Fitting a minibinder to a head-tail adaptor

The surface this binder covers on its target, a head-tail adaptor, is a patch of beta strands bordered by loops, where aromatic and aliphatic side chains lie among polar ones. The binder is a 69-residue minibinder that rests its first and third helices against the patch.

Target sequence: MKKMNQTYNDGILEFREKRVKYDKYHTVIGTFSYMVFKSWYRKLGITSEEQYRSMQVDTMVVMRVAIPRMKYLEPSMKVEIDGKEYGISRIYENYSKNEIELSLYEVHI

Starting binder sequence: SAALQYAVQGFFEDLYEKEGKGFSAREIRKARRAFKKLLKKYGVPEGSPQYAQAMSIFDEFMDARAENQ

In silico complex, binder last:
Amino acid sequence: MKKMNQTYNDGILEFREKRVKYDKYHTVIGTFSYMVFKSWYRKLGITSEEQYRSMQVDTMVVMRVAIPRMKYLEPSMKVEIDGKEYGISRIYENYSKNEIELSLYEVHI
Amino acid sequence: SAALQYAVQGFFEDLYEKEGKGFSAREIRKARRAFKKLLKKYGVPEGSPQYAQAMSIFDEFMDARAENQ
């Protein structure tokens, strides 16, 4: 088993979250998607277990990715890759590889 | 490289932790200089595509966190 950190060479993803926008009178004028964080990522295969779980909860996981381990990831965030937005179905900390695995589902279908 | 990617990740985690109400222009300039030094430490030459990509990531991160957001 490797003890070194993994590399993340399949692209860059963005974590985004909804924030409230106010006008000069402190009136809510909407919610907006803000880029919270960018990370390099490595694509992972979708396992048979993940496919089965997706069918059980009716949430189609279409992509899994790995990123460097980080502290401030929230399940309510969205992930954007190449202009397409995804929700986070699962966050898994892989301690042996020092990384986080994300299971992503499509939004706005 | 893996070392660079994890160093950059740690740098942004520290900024995220310190965000508070957002960053002033002075704080952004100081962080930008520190980030450039990080890239130099890991052998990323100014003018390389890797440098440009990293700086784009940094600038977008801080644009989202400027005090007047």
């Amino acid at each position: 088993m490797k003890k070194m950190n993994q590399t993340y060479n399949d692209g860059i993803l963005e974590f985004r979250e909804k924030r409230v926008k106010y006008d000069k009178y402190h009136t809510v004028i909407g919610t907006f998607s803000y880029m919270v964080f960018k990370s390099w990522y490595r694509k992972l295969g979708i396992t048979s277990e993940e496919q089965y779980r997706s069918m059980q909860v009716d949430t189609m996981v279409v992509m899994r990715v790995a990123i460097p381990r980080m502290k401030y990831l929230e399940p309510s965030m969205k992930v954007e890759i190449d202009g397409k937005e995804y929700g986070i179905s699962r966050i898994y900390e892989n301690y042996s590889k020092n990384e986080i695995e994300l299971s992503l589902y499509e939004v706005h279908i | 490289s893996a070392a660079l990617q994890y160093a950059v990740q740690g740098f942004f985690e520290d900024l995220y932790e310190k965000e508070g109400k957002g960053f002033s222009a002075r704080e952004i300039r100081k962080a930008r200089r520190a980030f450039k030094k990080l890239l130099k430490k890991y052998g990323v030459p100014e003018g390389s595509p890797q440098y440009a990509q990293a700086m784009s990531i940094f600038d977008e991160f801080m644009d989202a966190r400027a005090e007047n957001q």

All structures and binding effects here are model predictions, and experiments might show something different. Each candidate carries substitutions in the binder, chosen by a script and applied to the running best.

Do Glu13 to Thr and Ile57 to Met weaken or strengthen the binder's grip? They are predicted to strengthen it. On the first helix, Glu13 lay against target Met70 and Lys71 and hydrogen-bonded to the lysine's backbone. The shorter Thr13 keeps Met70 and touches target Phe37, which binder Phe12 leaves. On the third helix, Met57 meets the same target residues as isoleucine did: Ile12, Lys38 and Trp40. Its flexible, unbranched chain may fit them better, but either substitution could explain the gain. Both carry forward.

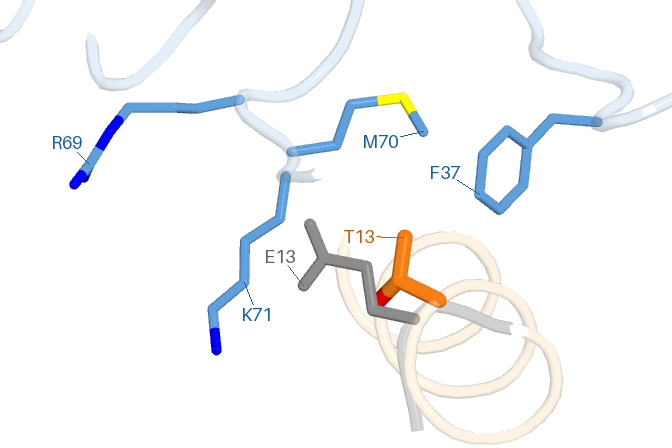
Glu13 to Thr, with the old side chain in gray, the new one in orange, and target residues including Phe37, Met70 and Lys71 in blue. Only one of the repeated predictions is pictured each time, with dashes for its possible hydrogen bonds; the description keeps to bonds found in a majority of the models.

How do Ala64 to Lys and Arg65 to Phe rate as changes to binding? Very harmful, the prediction says. Both sit late in the third helix. Arg65 hydrogen-bonded to target Tyr34 and the backbone of Met35 and Val36, whereas phenylalanine has no side-chain donor and finds no lasting contact. Lys64 still touches target Met35 but brings a positive charge near target Arg16. Lost bonds and repulsion may both contribute, and the pair is dropped.

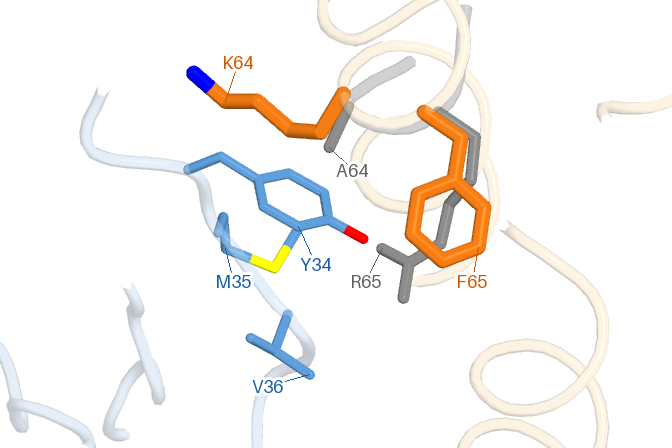
Arg65 to Phe and Ala64 to Lys beside target Tyr34, Met35 and Val36.

What do Gln5 to Phe and Gln9 to Phe do to affinity? They lower predicted affinity sharply. On the first helix, Gln5 hydrogen-bonded to the backbone of target Tyr8, and Gln9 to target Ser39 and the backbone of Pro68. With the phenylalanines, the binder cannot be placed reliably, so there are no new contacts to interpret. The rigid rings may be too bulky here. Neither is kept.

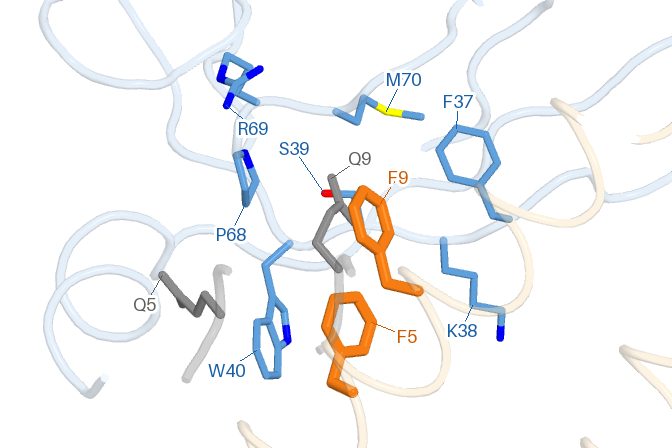
Gln9 to Phe and Gln5 to Phe, with target Ser39, Trp40, Pro68 and Met70.

Does the candidate with Tyr6 to His and Gln53 to Glu gain or lose affinity against the running best? It gains predicted affinity. On the first helix, the smaller His6 stays against target Tyr8 and Pro68 and bonds to the backbone of Asn98, though it gives up tyrosine's bonds to Tyr8 and the Lys97 backbone. On the third, Glu53 touches target Ile12 and hydrogen-bonds to Trp40, as glutamine did. A carboxylate may accept that bond more strongly, but the contacts offer no clear explanation. Both substitutions stay.

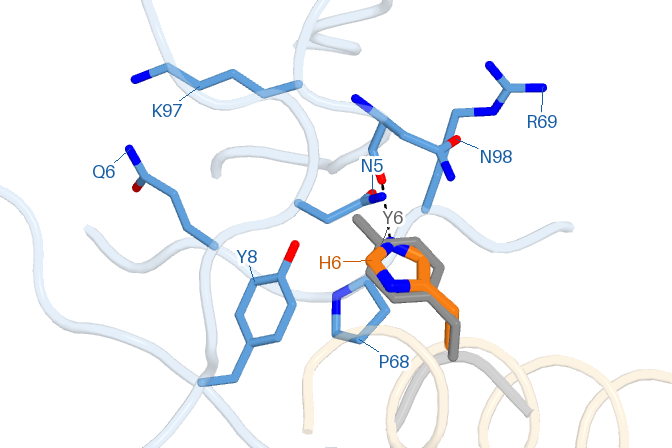
Tyr6 to His near target Tyr8, Pro68, Lys97 and Asn98.

Is binding lower or higher after Glu19 to Leu and Arg65 to Lys? Lower, as modelled. Glu19, on the first helix, and Arg65 both hydrogen-bonded to target Tyr34, and the arginine also reached the neighbouring backbone. Neither replacement holds on to the target. Lysine preserves the charge, so those backbone bonds probably depend on arginine's reach and its broad, donor-rich tip. The running best stands.

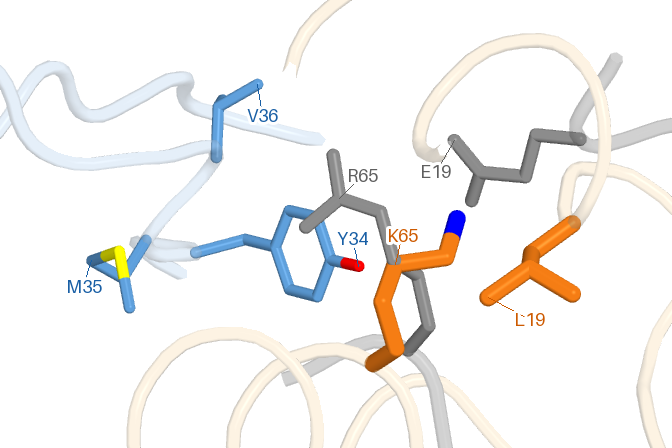
Arg65 to Lys and Glu19 to Leu, with target Tyr34, Met35 and Val36.

Is the candidate with Ala2 to Gln and Glu53 to Phe predicted to improve on the running best? No, it is a long step backward. At the start of the first helix, Gln2 trades alanine's contacts with target Asn5 and Thr7 for target Gln6. Phe53 remains against target Ile12 and Trp40 but loses the hydrogen bond, while binder Met57 comes away from Ile12. The ring may disturb the fit around it. Both are discarded.

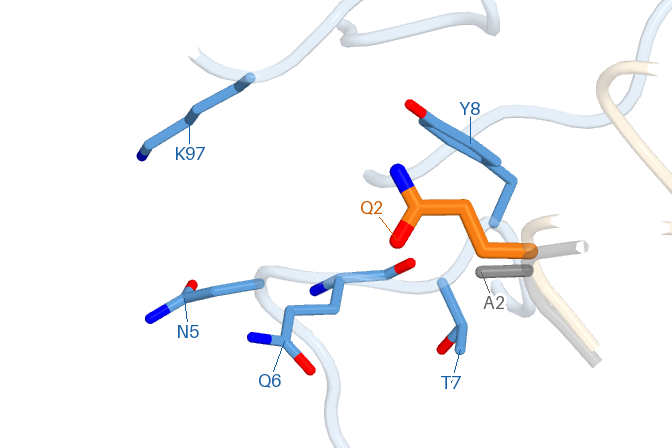
Ala2 to Gln beside target Asn5, Gln6 and Thr7.

Do Thr13 to Asp and Glu17 to Lys loosen or tighten the grip? Neither, as the predicted grip is essentially unchanged. Thr13, which in the running best touches only target Tyr72, gives way to an aspartate that also meets Met70 and Lys71 and bonds to the backbone of Lys71 and Tyr72. A helical turn away, Lys17 stays against Tyr72 but loses glutamate's hydrogen bond to it. Gain and loss may cancel, and the pair is not adopted.

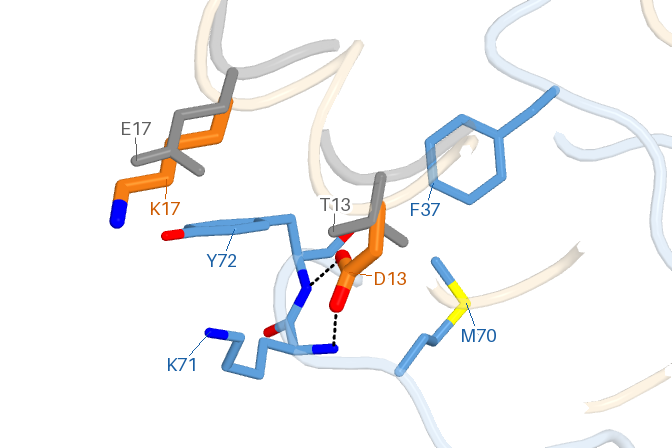
Thr13 to Asp and Glu17 to Lys near target Met70, Lys71 and Tyr72.

How should we rate Gln9 to Met and Glu60 to Asp? Most likely beneficial, going by the prediction. Met9 gives up glutamine's hydrogen bonds but keeps target Pro68 and Met70 and also lies along Lys38 and Ser39, suggesting that a flexible nonpolar chain suits this spot. On the third helix, the shorter Asp60 keeps the salt bridge to target Lys38 and no longer sits close to target Glu14, which may ease repulsion. Binder His6 also gains a bond to target Asn98, and binder Thr13 regains target Phe37 and Met70. Both substitutions join the running best.

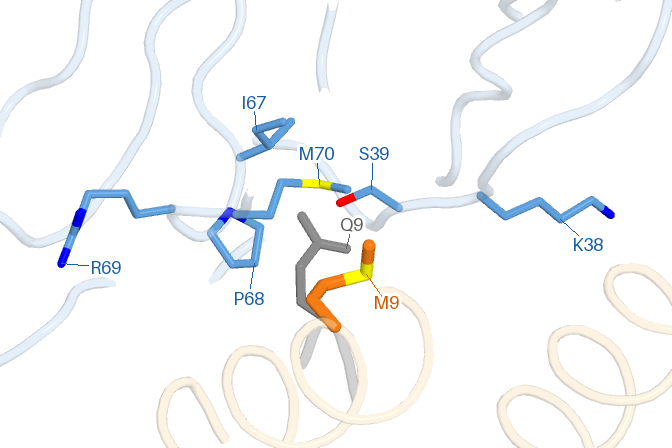
Gln9 to Met among target Lys38, Ser39, Pro68 and Met70.

What happens to affinity with His6 to Gln and Glu53 to Gln? It is predicted to fall. Gln6 retains target Pro68 and the backbone bond to Asn98, but loses histidine's other bond to Asn98 and its contact with Tyr8. Gln53 still hydrogen-bonds to target Trp40 but no longer nestles against it. A looser fit at either site could be responsible, and neither change is kept.

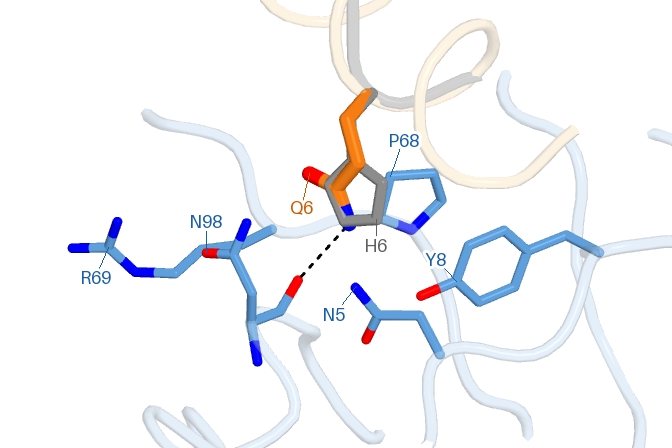
His6 to Gln beside target Tyr8, Pro68 and Asn98.

Does the binder gain or lose affinity with Glu53 to Ile and Arg65 to Lys? It loses affinity in the model. The branched, nonpolar Ile53 only grazes target Ile12 and Trp40 and cannot accept the tryptophan's hydrogen bond. Lys65 again finds no stable partner, giving up arginine's bond to the backbone of target Val36. The running best is unchanged.

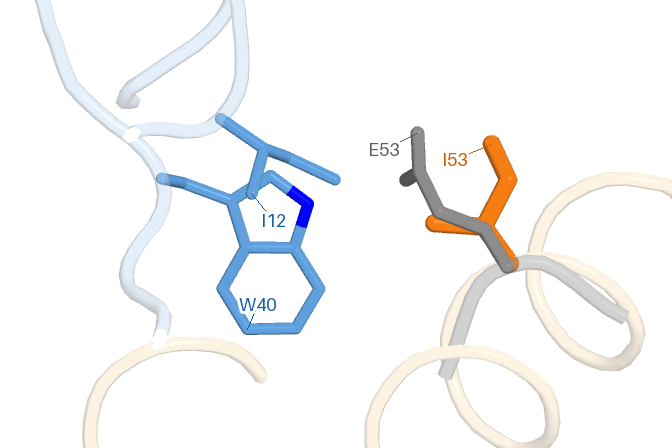
Glu53 to Ile next to target Ile12 and Trp40.

Is binding higher or lower after Asp60 to Tyr and Ala64 to Thr? Much lower, by prediction. Tyr60 touches target Glu14, Met35 and Lys38 and hydrogen-bonds to Glu14, but the salt bridge to Lys38 is gone. Thr64 merely brushes target Met35, where alanine sat snugly. Broader contact may be a poor exchange for a charge pair, though the threonine could share the blame. Both are dropped.

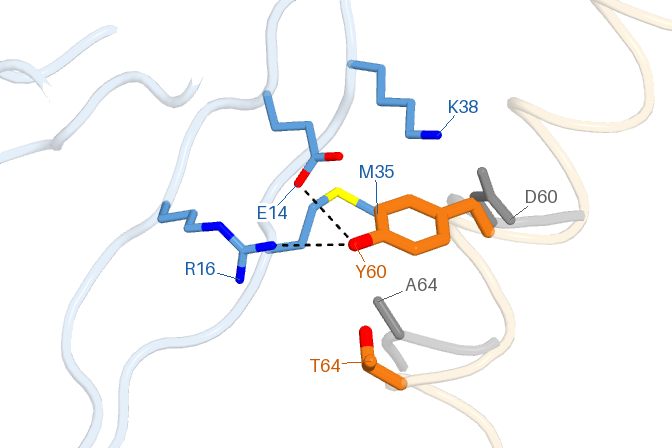
Asp60 to Tyr and Ala64 to Thr, with target Glu14, Met35 and Lys38.

Are His6 to Tyr and Met57 to Ile expected to improve on the running best? No, they are a step backward. Both restore starting residues. Tyr6 bonds to target Tyr8 again and reaches Arg69, but lacks histidine's bond to the Asn98 side chain. Ile57 has the same target neighbours as methionine. The contacts do not readily explain the decline, although it agrees with the earlier gains involving these positions. His6 and Met57 remain.

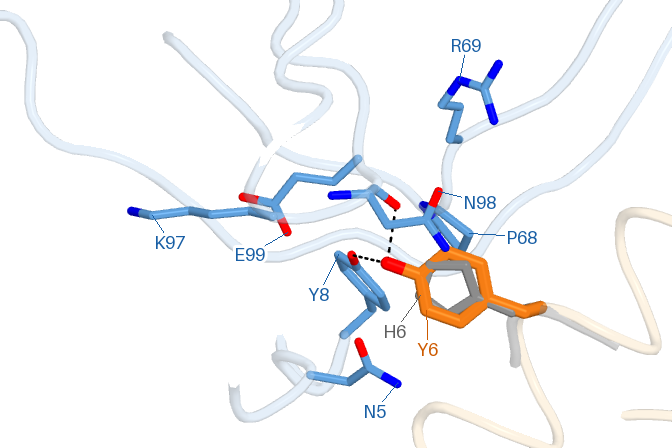
His6 to Tyr near target Tyr8, Pro68, Arg69 and Asn98.

Do Phe61 to Ala and Arg65 to Gly weaken or strengthen the grip? They greatly weaken the modelled grip. On the third helix, Phe61 rested against target Phe37, which alanine can scarcely reach, and binder Thr13 loses that ring too. Gly65 has no side chain to bond with the backbone of target Val36, and glycine may also make the helix less stable. Neither goes forward.

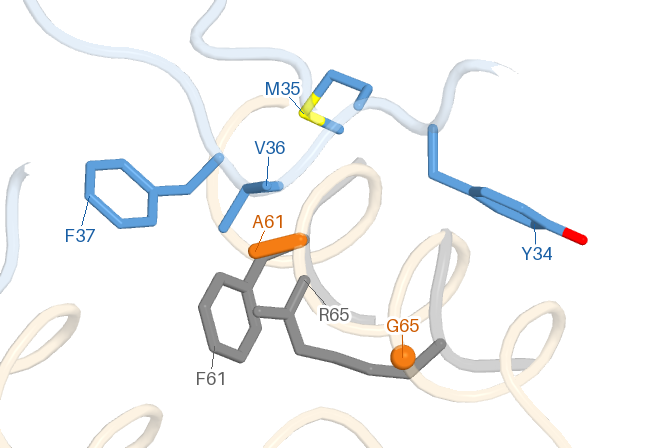
Phe61 to Ala and Arg65 to Gly beside target Met35, Val36 and Phe37.

How do Gln5 to Arg and Arg65 to Ala rate for binding? They are predicted to be very harmful. Arg5 reproduces glutamine's contacts with target Tyr8 and Trp40, backbone bond included, although binder Ala2 slips off target Thr7 and binder His6 off Tyr8. Ala65 loses the bond to target Val36 and makes no lasting contact. The damage could come from either end of the interface, and the pair is set aside.

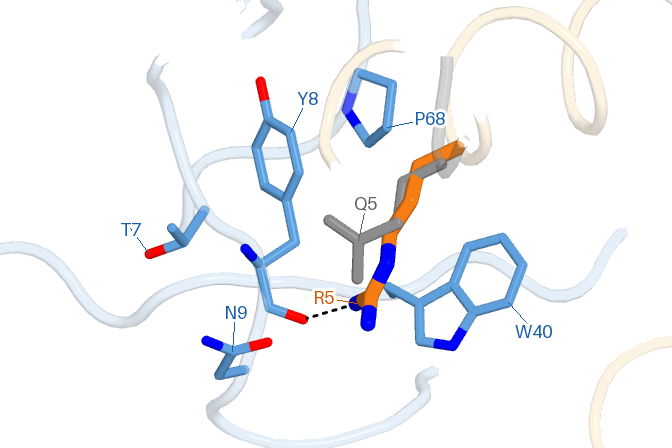
Gln5 to Arg near target Thr7, Tyr8 and Trp40.

What do Met57 to Leu and Phe61 to Thr do to affinity? They cut computed affinity steeply. Leu57 keeps target Ile12 and Trp40 but loses Lys38. The small, polar Thr61 leaves target Phe37 and only skims the residues around it. As with alanine here, binder Thr13 also loses Phe37, which suggests that the Phe61 ring helps organize this patch. The running best keeps Met57 and Phe61.

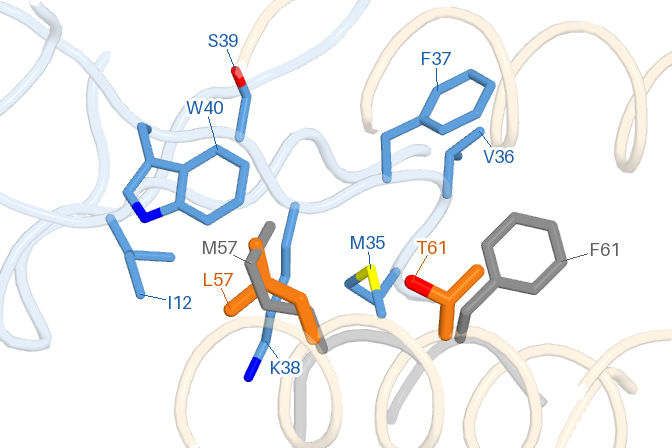
Met57 to Leu and Phe61 to Thr, with target Ile12, Phe37, Lys38 and Trp40.

Is binding lower or higher after His6 to Ala and Arg65 to Trp? Far lower, the model predicts. Ala6 loses target Tyr8 and Asn98 and hardly reaches Pro68. Trp65 keeps a bond to the backbone of target Val36 and adds contact with Phe37. Keeping that bond is evidently not enough, perhaps because the histidine is missed or because tryptophan is too bulky. Neither is retained.

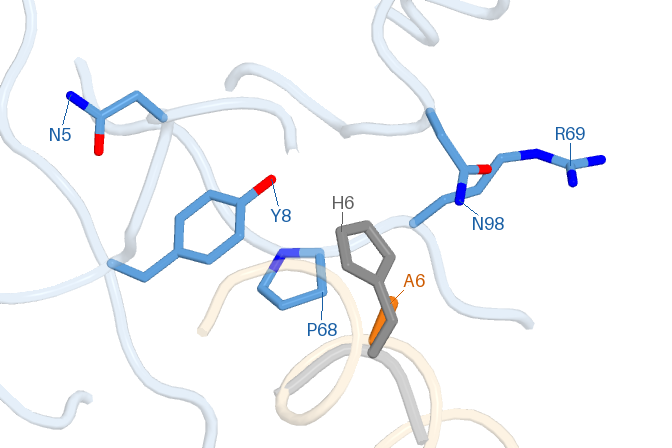
His6 to Ala beside target Tyr8, Pro68 and Asn98.

The best design overall combines Tyr6 to His, Gln9 to Met, Glu13 to Thr, Gln53 to Glu, Ile57 to Met and Glu60 to Asp. It is predicted to bind far better than the starting design, and its interface is modelled with confidence.

Final binder sequence: SAALQHAVMGFFTDLYEKEGKGFSAREIRKARRAFKKLLKKYGVPEGSPQYAEAMSMFDDFMDARAENQ

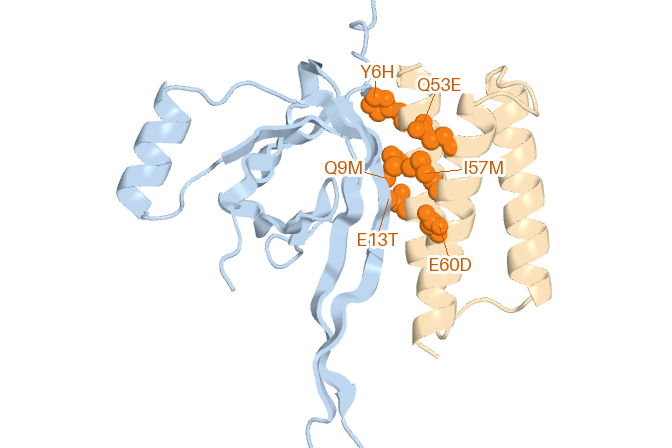
The final complex, with the target in pale blue, the binder in pale orange, and side chains that differ from the start as orange spheres.

Because substitutions came in pairs, what this target wants at any single position is an inference. On the binder's first helix, the predictions favor histidine at 6 beside target Tyr8, Pro68 and Asn98, a flexible methionine at 9 between strand and loop, and a compact residue such as threonine at 13. The best design also keeps a small Ala2 and a hydrogen-bonding Gln5, with Val8 against target Trp40, and Tyr16 and Glu17 against target Tyr72.

On the third helix, the predictions favor glutamate at 53 to bond with target Trp40, methionine at 57 across target Ile12, Lys38 and Trp40, and a short acid at 60 to pair with Lys38. Further along, they favor an aromatic ring at 61 against target Phe37, alanine at 64 beside target Met35, and arginine at 65 to reach the strand's backbone. Every candidate that replaces this arginine fares worse, even with lysine. The other changes to avoid, on these predictions, are paired phenylalanines at 5 and 9, nonpolar residues at 53, small residues at 6 or 61, losing the acid at 60, and placing like charges near target Glu14 or Arg16.